Antibody Fv variants against a Bacillota MpsC domain protein

The target was the Na+-translocating membrane potential-generating system MpsC domain-containing protein from Bacillota, or one domain of it.

Target sequence (residues unprefixed): MKHPGQMVSAEQLIERQIARLIKENIGKGPVSTEVKITEDLVVCCFEGYLTKAEELIIGSGYSEKIIEYRSRYVTQCISEIETILKEILNRKIKSFFPSWIPEKNLACWTIFLD

Starting Fv (heavy chain H:, light chain L:, each numbered sequentially): VH: QVQLQESGPGLVKPSETLSLTCTVSGFTDNDYFIHWVRQAPGKGLEWLGVINLEGETEYNTPFTSRLTISVDTSKNQFSLKLSSVTAADTAVYYCARTKYLPFDHWGQGTLVTVSS VL: EIVLTQSPDFQSVTPKEKVTITCRASQSVGKLVHWYQQKPDQSPKLLIKHASVLESGIPSRFSGSGSGTDFTLTINSLEAEDAATYYCQQGFSVPLTFGQGTKLEIK

In silico complex, binder last:
């Protein structure tokens, strides 16, 4: 759901660019993306990021494989994520901690800025 | 090179609708926002609102009942309509672009005078 | 709404002197303050982005600093062509807002 009065805020711009990046690289973007910014921290929370194929196999005990795949993939995209943060915030990534809960179709990335 | 150019009538009668067009060229991608900003004579800059290429808008609170911003992508044109104008709406009106927050390109501005 | 308050409103300055203009935000905006120069009958021109990053083509006598709520634009060794009105602008949240402006004149 779009935040009222926030289309061009820093948080909204990052939300849009990260959701676009995920869609371009995976083929499906999250249903919702929420970004919160503090002085040196960016937290990105995603809902509904699983593909239909991934949703079908969650009940078969494949959550750990989905986490492994998603974590490896986002690690390959860190430079692209950093480009987004440089363009919008003029900041670099110090540390990047992705977390995934596929059973709930939730994810959260904690990004410390340098 | 990115260019923005405002056009429209320079004189508008009170209670009528102010209507302006911003024509854009030289953009290399479609990931940008067009804003309208005005400046009353001798005064500072006032942000009015913004539109993206999909036609989604946000307006500054005092203008939500009177302001309409729209886009015609086939003509590379962005429009502003401000209804029920008064002398307080006399200003230079700018269109300006953001991609990642700063207003990096501005039109030359067009003066609109509200007078009987 | 985030209010930006500039100081001073007006300053008459001698060429070659250092000029400092401040901008205070009513709440934290991180580093998302941008500075513009506006000469009479001209559009605003971006000088400084993200508090401290000089825009391409802007003379190095211009610099910016600050984070959070307090920001400064500095002109080292003022030149006659720097006579203008200067505005800060926050890009953190909507509505986007400008400071009231600081007018510099040359003595």
């Amino acid at each position: 759901m779009k935040h009222p009065g926030q289309m061009v805020s820093a948080e909204q711009l990052i939300e849009r660019q990260i959701a676009r990046l995920i869609k371009e690289n995976i083929g499906k973007g999250p249903v919702s993306t929420e970004v919160k910014i503090t002085e040196d921290l960016v937290v990105c929370c995603f809902e509904g990021y699983l593909t239909k194929a991934e949703e079908l196999i969650i009940g078969s005990g494949y959550s750990e494989k989905i986490i492994e795949y998603r974590s490896r993939y986002v690690t390959q995209c860190i430079s692209e994520i950093e480009t987004i943060l440089k363009e919008i915030l003029n900041r670099k990534i110090k540390s990047f901690f992705p977390s995934w809960i596929p059973e709930k179709n939730l994810a959260c990335w904690t990004i410390f800025l340098d | 090179q990115v260019q923005l150019q405002e056009s429209g009538p320079g004189l508008v009668k009170p209670s009528e609708t102010l209507s302006l067009t911003c024509t854009v060229s030289g953009f290399t991608d479609n990931d940008y926002f067009i804003h309208w900003v005005r400046q009353a004579p001798g005064k500072g800059l006032e942000w009015l609102g913004v539109i993206n290429l999909e036609g989604e808008t946000e307006y500054n609170t005092p203008f939500t009942s009177r302001l309409t911003i729209s886009v015609d992508t086939s003509k590379n044109q962005f429009s502003l309509k401000l209804s029920s104008v008064t002398a307080a709406d006399t200003a230079v009106y700018y269109c300006a672009r953001t991609k990642y927050l700063p207003f990096d390109h501005w039109g030359q501005g067009t003066l609109v005078t509200v007078s009987s | 709404e985030i209010v930006l308050t500039q100081s001073p409103d007006f300053q008459s300055v001698t060429p070659k002197e250092k000029v400092t203009i401040t901008c205070r935000a009513s709440q934290s905006v991180g580093k998302l303050v941008h500075w513009y120069q506006q000469k009479p009958d001209q559009s605003p021109k971006l000088l400084i982005k993200h508090a401290s990053v000089l825009e391409s083509g802007i003379p190095s006598r211009f610099s910016g600093s600050g984070s959070g709520t307090d920001f400064t634009l500095t002109i080292n060794s003022l030149e006659a062509e720097d006579a203008a009105t200067y505005y800060c602008q926050q890009g953190f949240s909507v509505p986007l807002t400008f400071g009231q402006g600081t007018k510099l004149e040359i003595k």

No binding was measured; all structures and outcomes here are predictions.

In round 1, the predicted outcome of H:E58T + L:V94L + L:L96G was a large loss of binding. H:E58 had hydrogen-bonded to the backbone of target Q6 and M7, while both CDR-L3 residues lay against V8. The variant could not be placed reliably, and this round alone could not apportion blame.

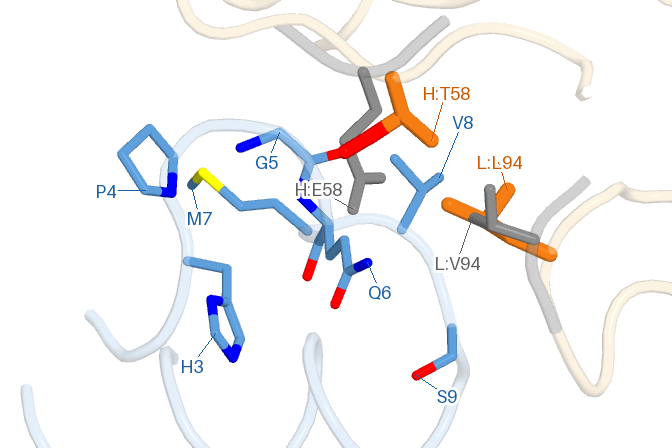
H:E58T and L:V94L near target G5 to S9, with old side chains gray, new ones orange and target residues blue. Throughout, dashed lines are the polar contacts of just the one model drawn; the description keeps to bonds found in a majority of the models.

In round 2, H:E56R in CDR-H2 weakened predicted binding. Glutamate had grazed M7; arginine rested on it, while H:Y100 gained a hydrogen bond to Q17 and H:L101 lost its packing against L13. A positive charge may have been unwelcome near target K2.

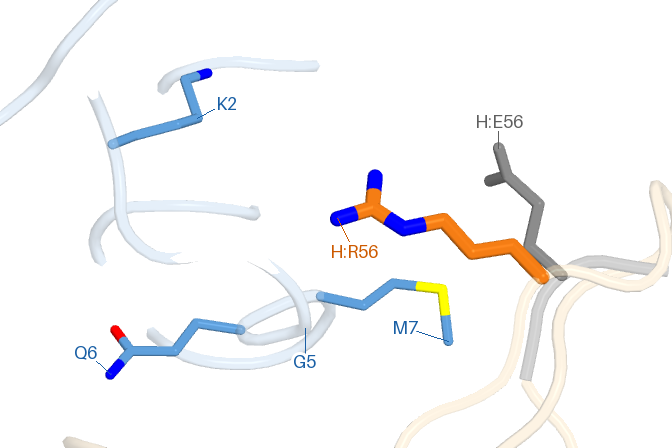
H:E56R beside target K2, Q6 and M7.

Round 3, H:I51M, left predicted affinity about the same. Both side chains only brushed M7, suggesting that this CDR-H2 position contributed little directly. The start remained the current lead.

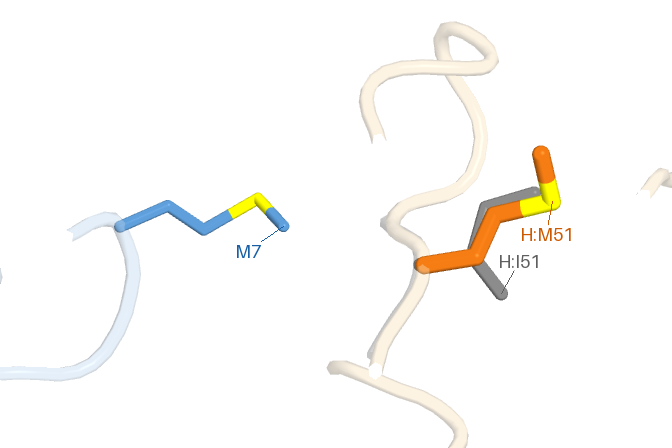
H:I51M beside target M7.

Applied to the current lead in round 4, H:F33E strongly disfavored modelled binding. The CDR-H1 phenylalanine had covered M7, V8 and L13. No dependable complex emerged with glutamate, plausibly because burying a charge on that hydrophobic patch is costly.

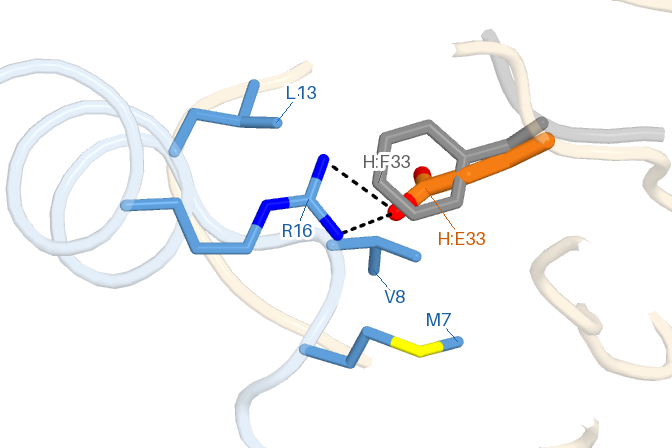
H:F33E with target M7, V8, L13 and R16.

The computed outcome of H:D31N in round 5 was essentially no change, and it was not kept. The CDR-H1 aspartate had formed salt bridges with R16 and R20, whereas asparagine merely skimmed Q17. A new bridge from H:E56 to R16 may have compensated.

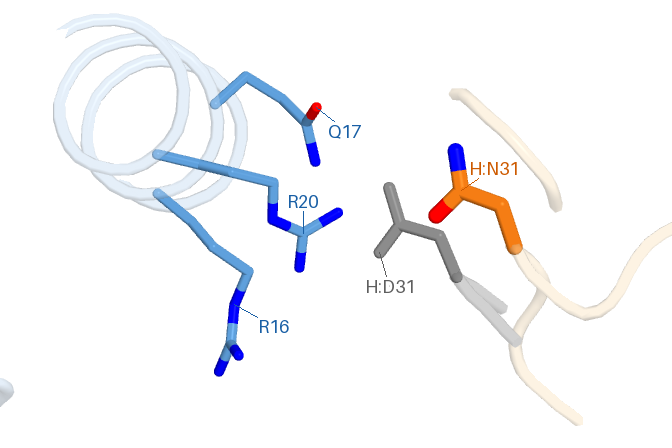
H:D31N with target R16, Q17 and R20.

In round 6, H:E58N in CDR-H2 weakened predicted binding. Glutamate had lain along G5 and Q6, hydrogen-bonding to the backbone of Q6 and M7. Asparagine touched and bonded only to G5, apparently a poorer hold on this loop.

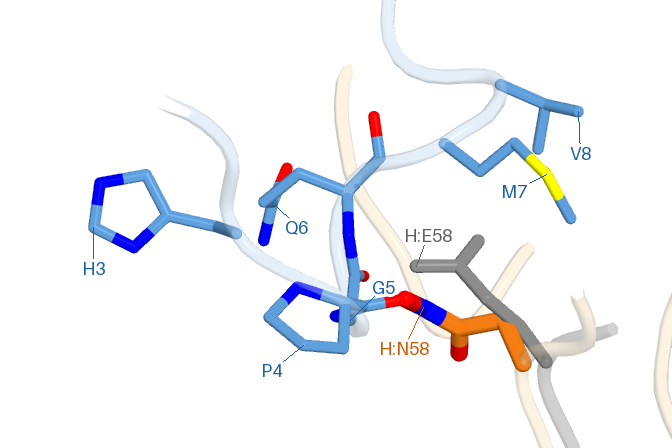
H:E58N with target G5, Q6 and M7.

Round 7, H:L101Y, lowered expected affinity. The CDR-H3 leucine had contacted L13 and I88. Tyrosine kept both and added packing and hydrogen bonds along the backbone of V8, S9 and A10. These richer contacts did not explain the loss, though fitting the larger ring may have carried a cost.

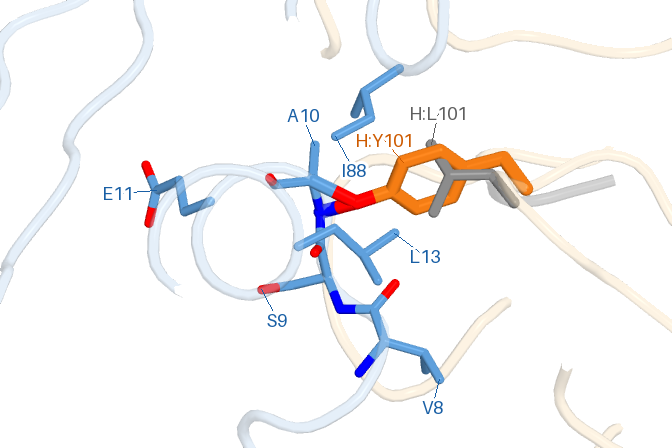
H:L101Y with target V8, S9, A10, L13 and I88.

Applied alone in round 8, L:V94L strongly disfavored predicted binding. Valine had fitted against Q6 and V8, and leucine gave no trustworthy bound structure, suggesting little spare room. This mutation could have sufficed for the loss in round 1, although that did not clear its companions.

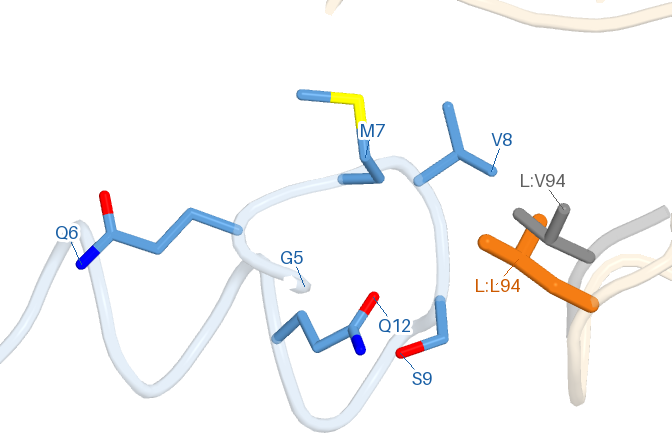
L:V94L with target Q6, V8 and S9.

The modelled result of H:V50I in round 9 was a large loss. The CDR-H2 valine had sat against M7 and V8, and with isoleucine the binding mode became uncertain. Since both are hydrophobic, crowding by the extra carbon seemed the likeliest cause.

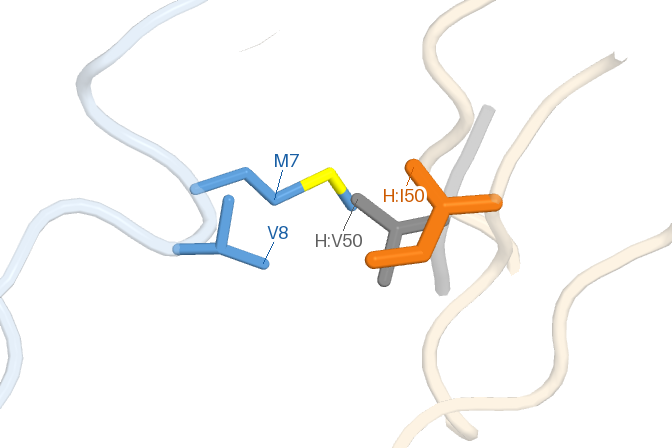
H:V50I beside target M7 and V8.

In round 10, H:E58Y weakened computed binding. Tyrosine leaned on G5 but made none of glutamate's hydrogen bonds to the Q6 and M7 backbone. A smaller and a larger replacement had now both lost those bonds and fared worse, suggesting that they mattered.

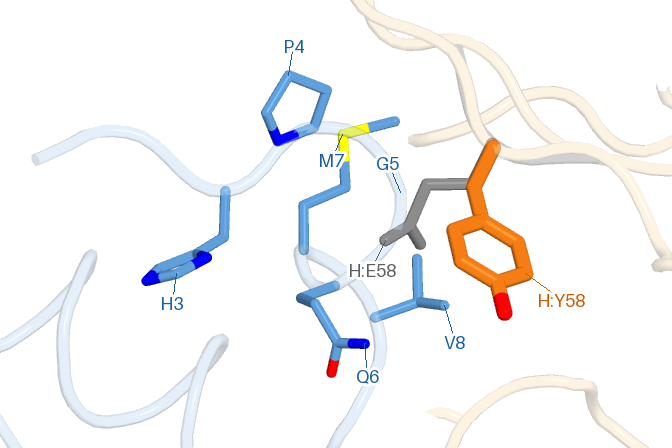
H:E58Y with target G5, Q6 and M7.

Round 11, L:G30L, improved predicted affinity and gave a new current lead. The CDR-L1 glycine had made no lasting contact, whereas leucine reached I37 on a target strand and the nearby loop residue E39. H:Y100 gained a bond to Q17 and H:L101 lost L13, but the same shifts had accompanied a loss in round 2, so the added packing was the likelier benefit.

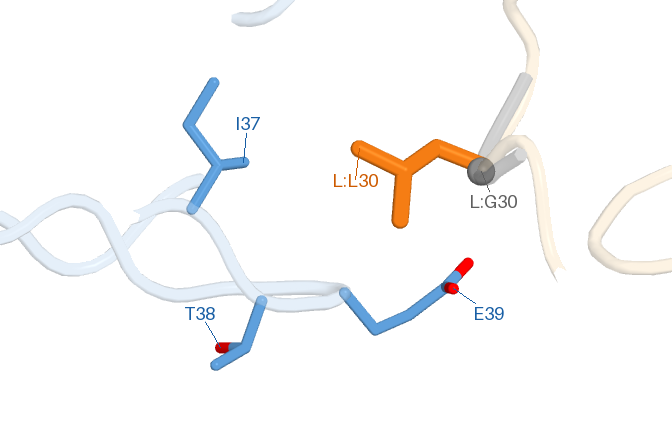
L:G30L with target I37, T38 and E39.

Applied to that lead in round 12, H:E56Y + H:Y100T + L:L32P strongly disfavored modelled binding. H:E56 had paired with R16, H:Y100 had spanned Q17, E87 and I88, and L:L32 had rested on L89. No reliable complex remained. The lost charge, the lost ring or a proline distorting CDR-L1 could each have contributed.

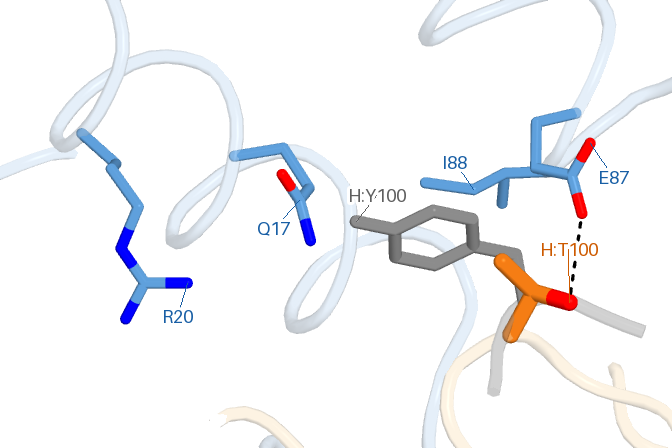
H:Y100T with target Q17, R20, E87 and I88.

The predicted outcome of H:L101G in round 13 was an improvement, and it was carried forward. Leucine by then only grazed E87, and glycine scarcely reached L13. Elsewhere, H:F33 gained contact with R16 and L:H50 bonded to the E87 backbone, while H:Y100 lost its bond to Q17. Together with the tyrosine result, this suggested that less bulk here let neighboring residues settle against the target.

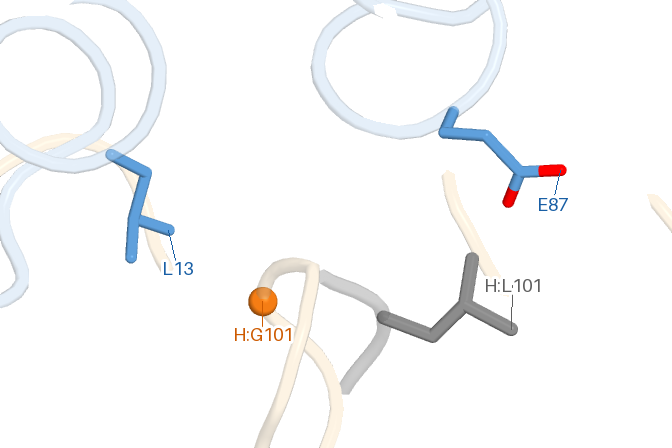
H:L101G with target L13 and E87.

In round 14, H:E58W + H:Y100R + L:H50Q greatly weakened predicted binding. Tryptophan kept only the G5 contact, as tyrosine had. Arginine formed a salt bridge with E87 but brought its charge close to R20. In CDR-L2, glutamine kept the bond to the E87 backbone and traded that to I88 for a backbone hydrogen bond with N90, which L:S52 also engaged. The individual effects could not be separated.

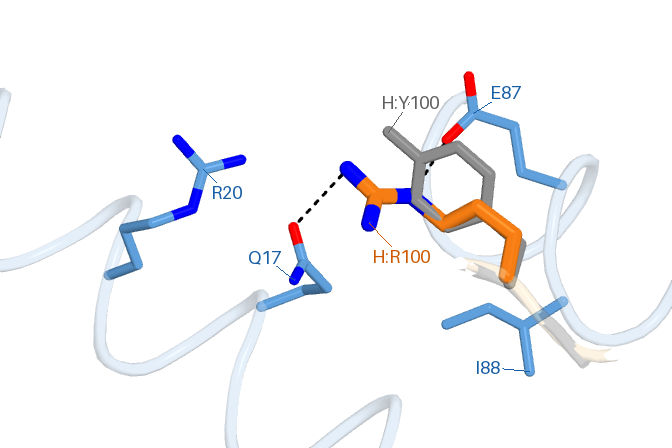
H:Y100R with target Q17, R20, E87 and I88.

Round 15, L:S52N + L:S93N + L:V94A, raised expected affinity, and all three entered the current lead. L:N52 hydrogen-bonded to N90, which serine had only brushed, while position 93 stayed marginal to S9. L:A94 exchanged valine's packing against V8 for a backbone hydrogen bond with S9. L:S28 also bonded to E39, and L:K31 and L:H50 added contacts with N90. Either the longer polar side chain at 52 or the smaller one at 94 might have helped.

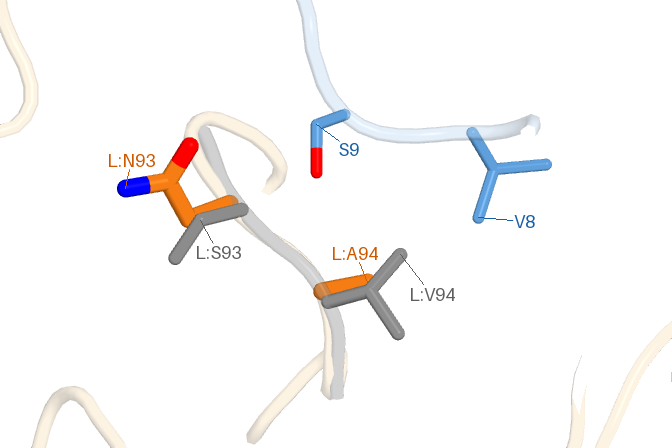
L:V94A and L:S93N beside target V8 and S9.

Applied to the current lead in round 16, the reversion L:N93S was neutral for predicted binding, and asparagine stayed. Neither residue did more than skim S9, which pointed to L:S52N, L:V94A or both as the source of the preceding gain.

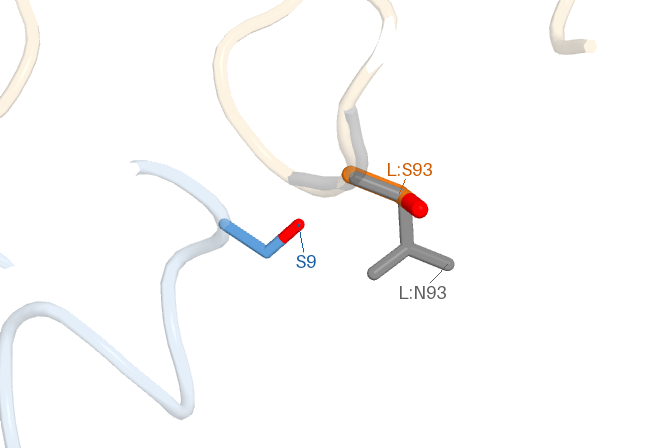
L:N93S beside target S9.

The computed outcome of L:A94L in round 17 was a loss. Leucine contacted G5, Q6 and V8 but gave up the S9 bond. H:V50 lost V8, and H:E58 shifted its packing from Q6 to M7 and lost its bond to the M7 backbone. As in round 8, leucine seemed to crowd this loop, though the penalty was smaller here.

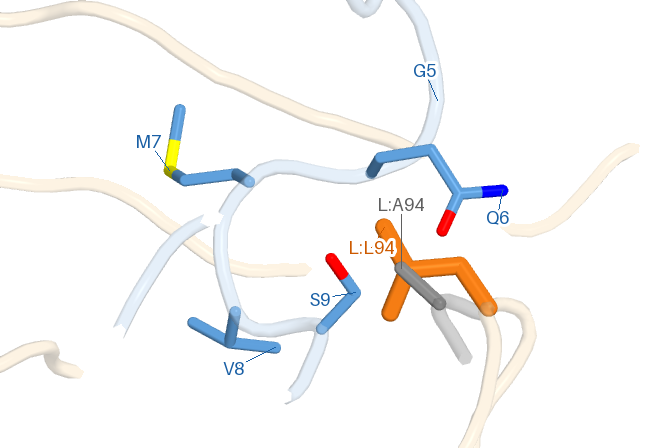
L:A94L with target G5, Q6, V8 and S9.

In round 18, H:Y100G weakened predicted binding. The CDR-H3 ring had lain across the helical residues Q17, E87 and I88, a surface that glycine hardly reached. H:H35 also lost V8, although L:F92 gained packing against A10. Unlike its neighbor at 101, this position appeared to need a substantial side chain.

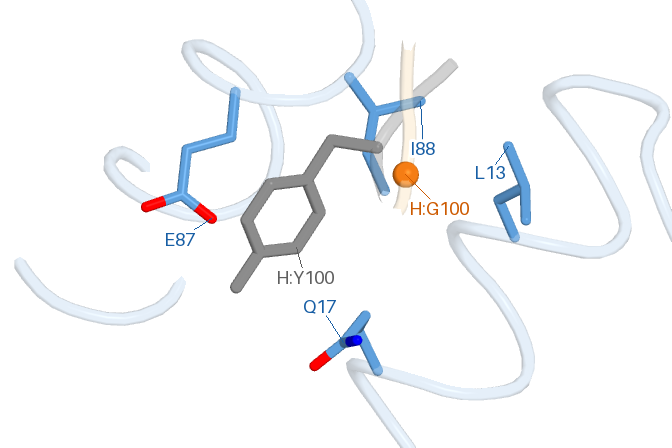
H:Y100G with target L13, Q17, E87 and I88.

The best design overall was the lead from round 15, carrying H:L101G + L:G30L + L:S52N + L:S93N + L:V94A. It ranked far above the start in predicted binding, with a confidently modelled interface.

Final sequence: VH: QVQLQESGPGLVKPSETLSLTCTVSGFTDNDYFIHWVRQAPGKGLEWLGVINLEGETEYNTPFTSRLTISVDTSKNQFSLKLSSVTAADTAVYYCARTKYGPFDHWGQGTLVTVSS VL: EIVLTQSPDFQSVTPKEKVTITCRASQSVLKLVHWYQQKPDQSPKLLIKHANVLESGIPSRFSGSGSGTDFTLTINSLEAEDAATYYCQQGFNAPLTFGQGTKLEIK

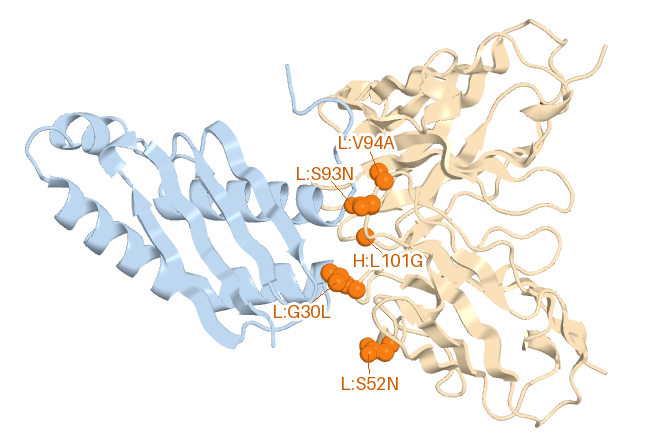
The whole final complex, with the target pale blue, the binder pale orange and side chains that differ from the start as orange spheres.

The predictions favored a close, largely hydrophobic fit around target M7, V8 and L13, supplied by an aromatic H:F33 and a compact H:V50, with H:H35 and L:L96 alongside. Glutamate was preferred at H:58 to hold the backbone of that loop, and tyrosine at H:100 to cover Q17, E87 and I88. Acidic H:D31, H:E54 and H:E56 met the basic R16, R20 and K2, although the charge at H:31 was dispensable in the starting design. The favored variants also had leucine at L:30 near E39 and glycine at H:101, plus asparagine at L:52 for N90 and alanine at L:94, these last two supported only jointly.

The predictions argued against a negative charge at H:33, arginine at H:56, removing the ring at H:100, and extra bulk at H:50, H:101 or L:94, even where the larger residue made more contacts.